# Mutating a minibinder against a bacterial DUF192 domain-containing protein

The target is a bacterial DUF192 domain-containing protein: MTVLTLLAVLSCARHKLPTAVVRVGDVPVKVELATTPDTRSLGLKHRDSMPQDEGMLFMYPQTHLRSFWMQDTRIPLSIAFADEDGKIVRIADMSPFSTDRVPSLYPVRYALEMNKGWFAKNGVEKGDVLGEIPNVNVE

The starting minibinder has 84 residues: SFFSDFEREARREIRREFGSDGDRARQIDSLFDALMEVMNEQAAAGASLDEILALVDSYDDEDDLAEALEEFRRLFREYVRQQQ

All structures and outcomes described here are computed predictions, and none has been verified by measurement.

## Round 1: Y59F

Once Y59F is in the sequence, affinity is expected to be about the same. Binder Y59, in a loop, rests against target L65 and S67 and hydrogen-bonds to S67. Phenylalanine lacks the hydroxyl and keeps only the L65 contact, which suggests that the bond contributes little. The starting design remains the parent sequence.

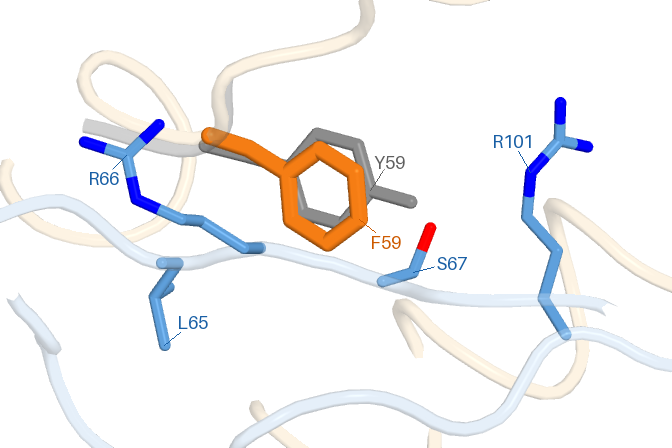
Binder Y59F is shown with target L65, R66, S67 and R101, with the old side chain gray, the new one orange and target residues blue. These views use one predicted model apiece and draw its polar contacts as dashes; the text counts only contacts that most of the models share.

## Round 2: S30D

Compared with the parent sequence, the binder carrying S30D shows a predicted loss of affinity. Binder S30, on helix 2, hydrogen-bonds to the backbone of target T99 and R101. Aspartate loses these bonds and places a negative charge near target D100. Both effects probably count against it, and serine stays.

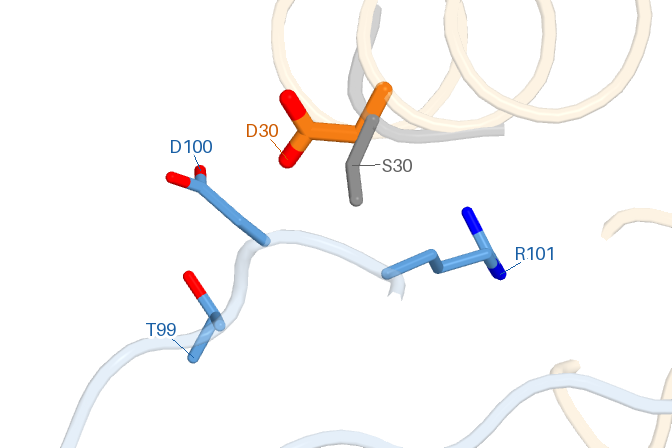
Binder S30D is shown with target T99, D100 and R101.

## Round 3: Q42V

The model estimates that Q42V diminishes binding. Binder Q42 reaches from helix 2 to form a hydrogen bond with the backbone of target L105. Valine is shorter, has no polar group to offer and only grazes L105. The missing bond is a likely part of the cost, and the mutation is dropped.

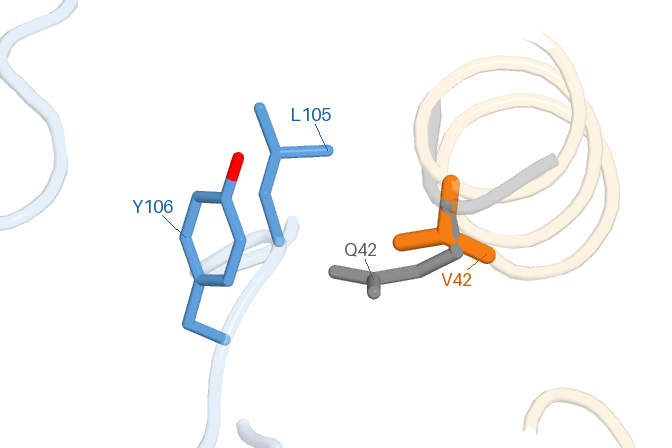
Binder Q42V is shown with target L105 and Y106.

## Round 4: Q42I

The binding prediction for Q42I is a large loss. Isoleucine cannot replace the glutamine's hydrogen bond to the target L105 backbone, and its branched side chain may fit poorly here. The variant cannot be placed reliably on the target, so this explanation remains tentative. The parent sequence is retained.

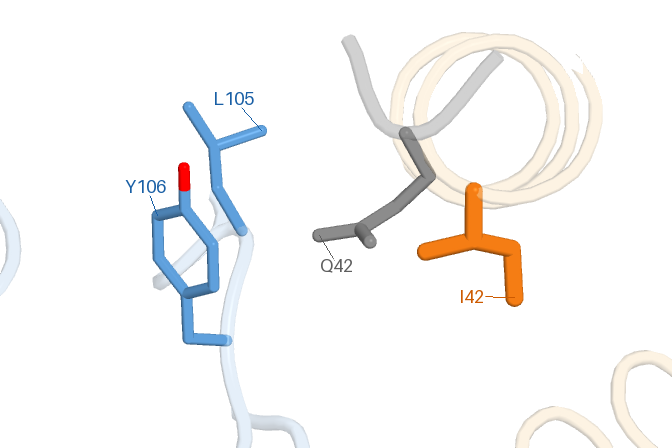
Binder Q42I is shown with target L105 and Y106.

## Round 5: E37G and D60E

What E37G and D60E do together is sharply reduce predicted binding. Binder E37, on helix 2, forms a salt bridge with target R90 and lies against P103 and L105, and glycine keeps none of this. In the binder's loop, E60 preserves the aspartate's contacts with target H64, L65 and R66 and adds a hydrogen bond to H64.

Elsewhere, binder Q27 gains contact with target W69, while binder Q42 loses its bond to target L105. Glycine, which also tends to destabilize helices, is the likelier cause, but neither mutation is tested alone. Both are discarded.

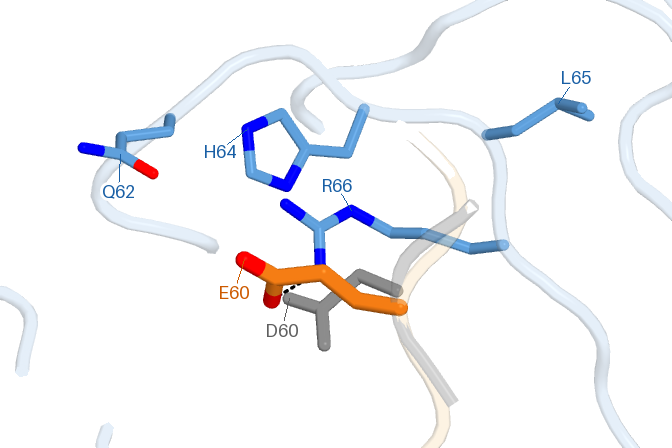
Binder D60E is shown with target Q62, H64, L65 and R66.

## Round 6: V38H

V38H registers as a large regression from the parent sequence in modelled binding. Binder V38, on helix 2, nestles among target L65, P103 and L105. Histidine is probably too large and polar for this hydrophobic patch, although no dependable bound structure emerges to confirm it. Valine stays.

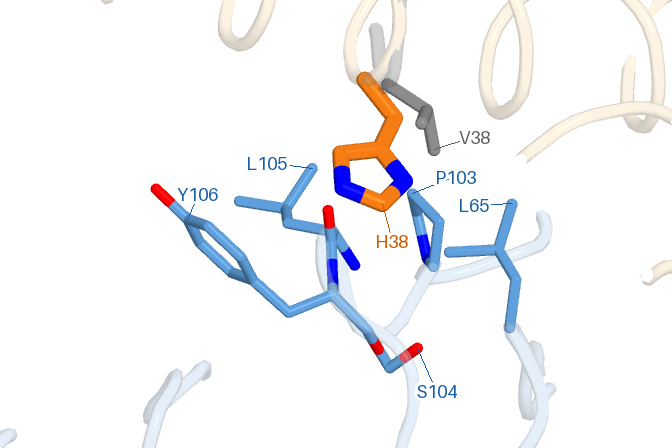
Binder V38H, laid onto the earlier design's pose, is shown with target L65, P103, S104, L105 and Y106.

## Round 7: A34V

With A34V in place, affinity is predicted to be far lower. Binder A34, on helix 2, sits against target P103, and valine touches both P103 and R101. However, binder S30 loses its bond to target T99, and binder E37 loses its salt bridge to target R90 and its contact with P103. The added bulk seems to disturb the seating of the helix, costing contacts a turn away on either side. Alanine is kept.

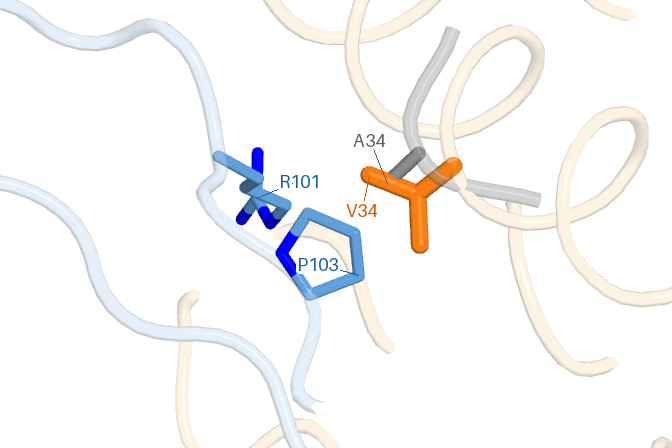
Binder A34V is shown with target R101 and P103.

## Round 8: V56L

Relative to the parent sequence, the binder carrying V56L shows a gain in predicted affinity. Neither residue at this helix 3 position makes a lasting contact with the target. Elsewhere, binder E41 gains packing against target Y106, and binder Y59 loses packing against target S67. These shifts do not clearly explain the gain, though leucine's greater preference for helices may help. V56L joins the parent sequence.

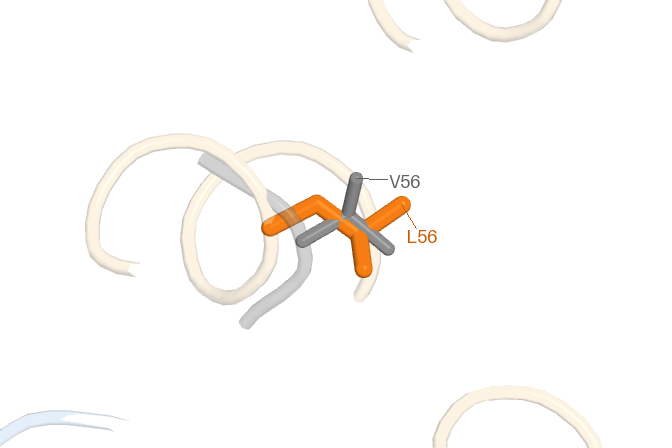
Binder V56L is shown with no target residue close enough to draw.

## Round 9: L31H and E62Q

The model estimates that L31H and E62Q together weaken binding. On helix 2, binder L31 only brushes target R101, whereas histidine lies against it. In the loop, binder E62 forms a salt bridge with target R40, which neutral glutamine gives up. Losing the charge pair plausibly outweighs the new contact, but the two effects cannot be separated. Neither mutation is kept.

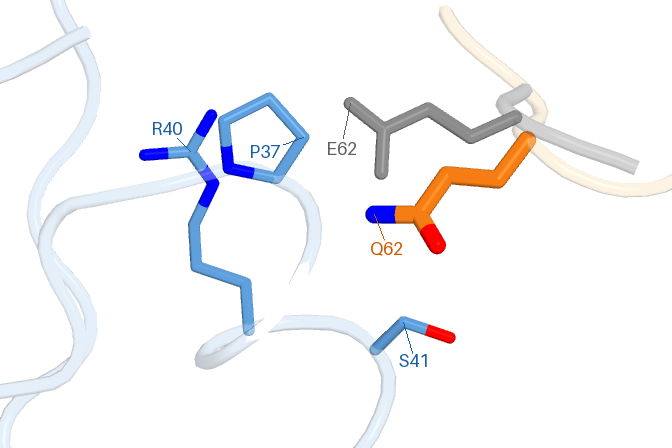
Binder E62Q is shown with target P37, R40 and S41.

## Round 10: D50A

For D50A, the prediction is essentially no change in binding. Binder position 50, on helix 3, has no persistent target contact as either aspartate or alanine, so its charge appears dispensable for recognition. The parent sequence keeps D50.

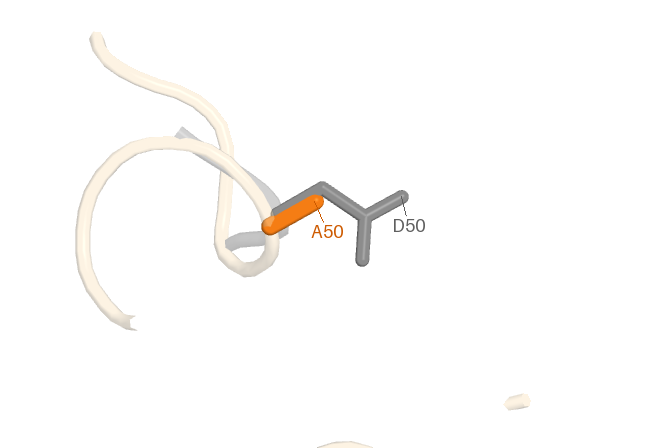
Binder D50A is shown with no target residue close enough to draw.

## Round 11: Q42M

The effect of Q42M is to reduce computed binding greatly. Methionine resembles glutamine in length, but it loses the bond to the target L105 backbone and finds no stable contact. Binder E37 and V38 also lose their packing against target P103, as does binder E41 against target L105. Contacts gained at target W69 and R101 evidently do not compensate. A polar anchor at position 42 may help seat this stretch of helix 2, and the mutation is dropped.

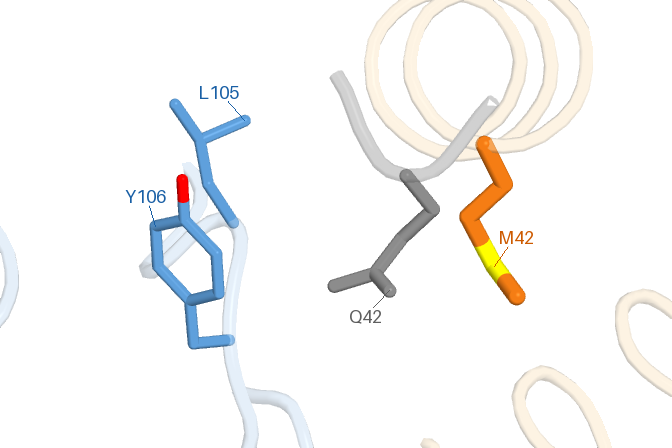
Binder Q42M is shown with target L105 and Y106.

## Round 12: D21E and S58T

D21E with S58T marks an improvement on the parent sequence in predicted binding. Binder loop position 21 makes no steady contact before or after. On helix 3, binder S58 leans on target H64. Threonine keeps that contact and adds two hydrogen bonds to the target L65 backbone, one through its own backbone and one through its side chain.

Binder Q27 also gains contact with target W69, and binder D60 a hydrogen bond to target H64. The contacts point toward S58T, but no variant isolates it. Both mutations are carried forward.

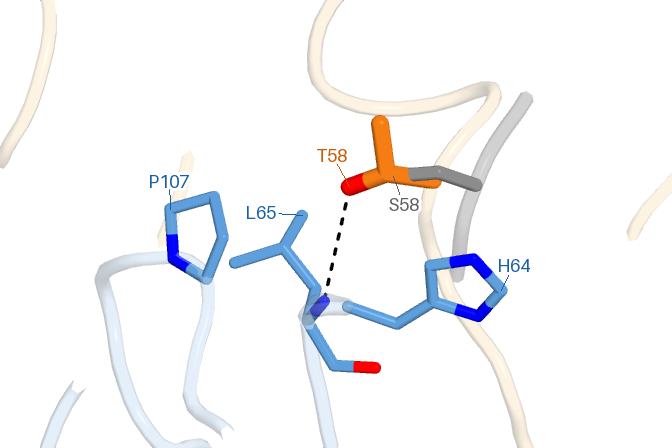
Binder S58T is shown with target H64, L65 and P107.

## Round 13: Q42K

Once Q42K is introduced, affinity is expected to be lower. Lysine preserves the hydrogen bond to the target L105 backbone. Yet binder E41 loses its bond and packing with target Y106, and binder L55 loses contact with target L65. A hydrogen-bond donor at position 42 is apparently insufficient if the surrounding contacts suffer. The parent sequence stands.

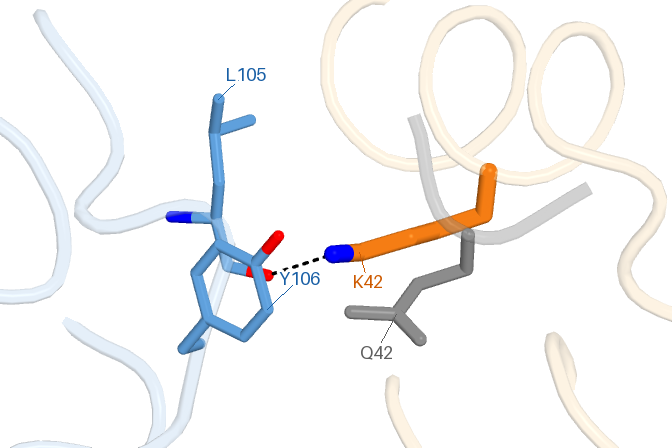
Binder Q42K is shown with target L105 and Y106.

## Round 14: L56Y

Against the parent sequence, the binder carrying L56Y shows a loss of modelled affinity. Binder L56 now lightly touches target L65, and tyrosine makes fuller contact. However, binder T58 trades both bonds to target L65 for one to H64, and binder D60 loses its bond to target H64, while binder Y59 gains contact with target R66. The large ring probably displaces a useful hydrogen-bond network. Leucine stays.

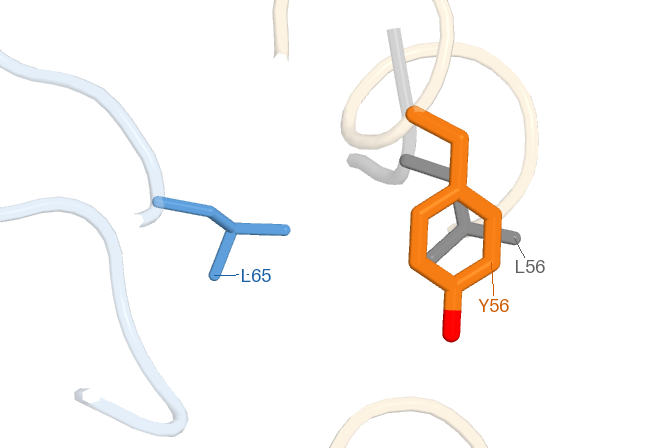
Binder L56Y is shown with target L65.

## Round 15: Q42H

The model estimates that Q42H boosts binding. Like glutamine, histidine hydrogen-bonds to the target L105 backbone, and it also rests against target Y106. Its ring seems to suit this site by combining a polar nitrogen with a flat packing surface, without the neighboring losses seen with lysine. Q42H enters the parent sequence.

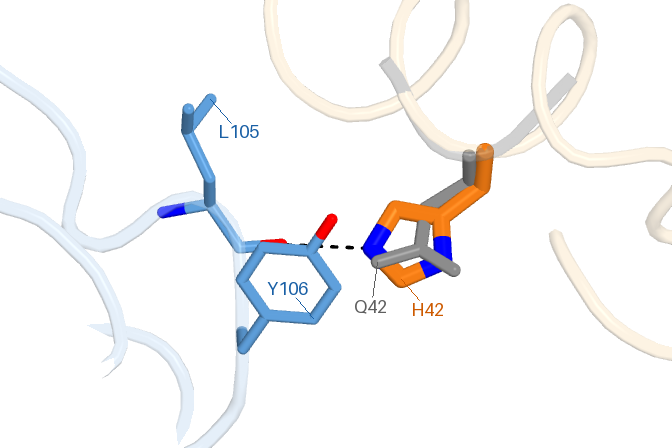
Binder Q42H is shown with target L105 and Y106.

## Round 16: Y59F

The binding prediction for Y59F in the updated parent sequence is little or no change. Phenylalanine loses the hydrogen bond to target S67 but this time stays against both L65 and S67. As in round 1, the hydroxyl appears to add little. The mutation is not adopted.

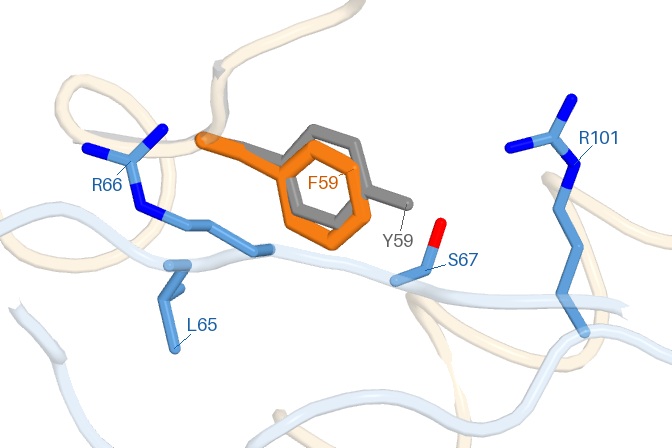
Binder Y59F is shown with target L65, R66, S67 and R101.

## Round 17: I28Y and Y59F

Together, I28Y and Y59F leave predicted binding about as it was. Binder position 28, on helix 2, does not engage the target with either side chain. Binder F59 again keeps its packing on target L65 and S67 without the hydrogen bond. Since Y59F alone is neutral, I28Y is probably neutral too. Neither is carried forward.

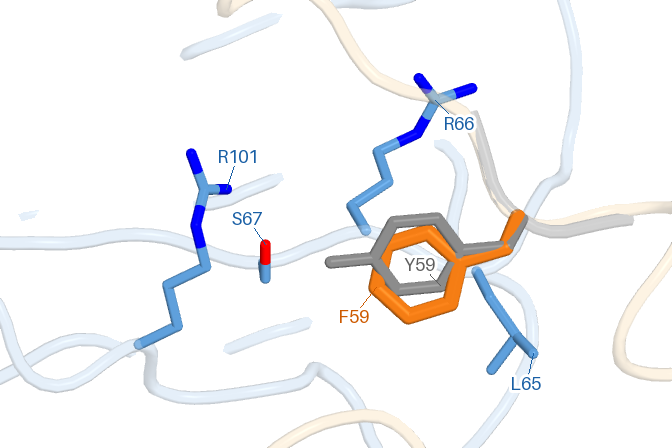
Binder Y59F is shown with target L65, R66, S67 and R101.

## Round 18: L31R

L31R comes out as a regression from the parent sequence in computed binding. Binder L31 by now lies against target R101, whose long side chain offers some nonpolar surface. Arginine instead brings a second positive charge close to R101, and repulsion is the likely penalty. Leucine is retained.

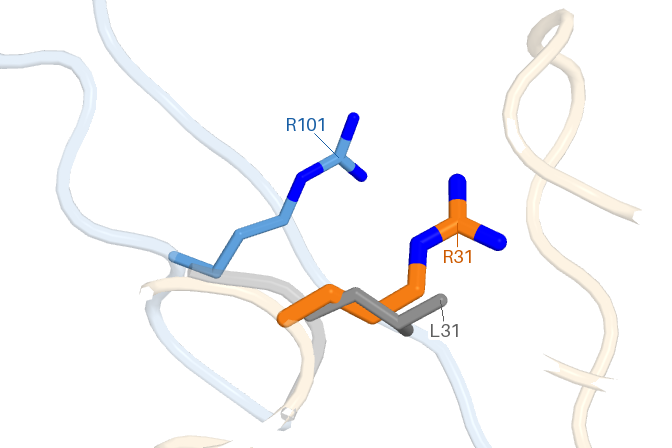
Binder L31R is shown with target R101.

## The resulting design

The best design overall carries D21E, Q42H, V56L and S58T. It is predicted to bind far better than the starting design, and its interface is modelled with confidence.

Its sequence is: SFFSDFEREARREIRREFGSEGDRARQIDSLFDALMEVMNEHAAAGASLDEILALLDTYDDEDDLAEALEEFRRLFREYVRQQQ

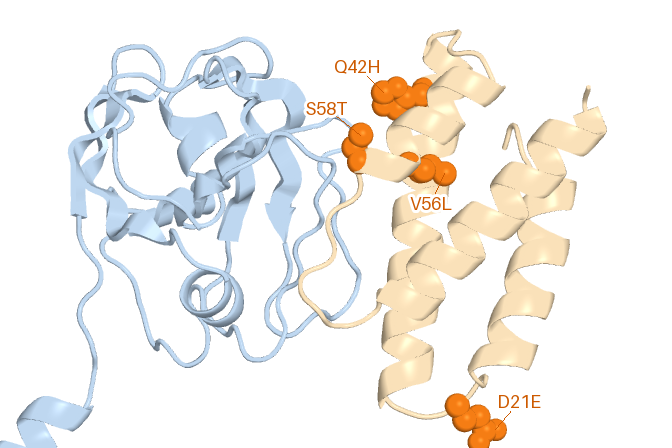
The whole final complex is shown with the target pale blue, the binder pale orange and the side chains that differ from the start as orange spheres.

## What this target wants from a binder

The predictions favor a helix seated closely on target L65, P103 and L105. On the binder, this means a small residue at 34, a compact hydrophobic one at 38, and glutamates at 37 and 41 that reach target R90 and Y106, respectively. Serine at 30 ties the helix to the target backbone. Binder position 42 does best with histidine, which bonds to the target L105 backbone while touching Y106. Glutamine comes next, ahead of lysine and all the nonpolar residues tried.

Along target H64 to S67, the favored design pairs the backbones of binder T58 and D60 with target L65 and places an aromatic ring at 59, with or without a hydroxyl. Leucine is preferred to valine or tyrosine at binder position 56, despite little direct contact. The binder's acidic loop complements the target's arginines: D60 meets R66, D61 and D63 meet R101, and E62 meets R40.

The predictions disfavor like charges beside target D100 or R101, and mutation pairs that remove a salt bridge also fare worse. Extra bulk at binder positions 34 and 38, or a large ring at 56, is best avoided. At 34 and 56, the larger side chain gains a contact of its own while its neighbors lose theirs.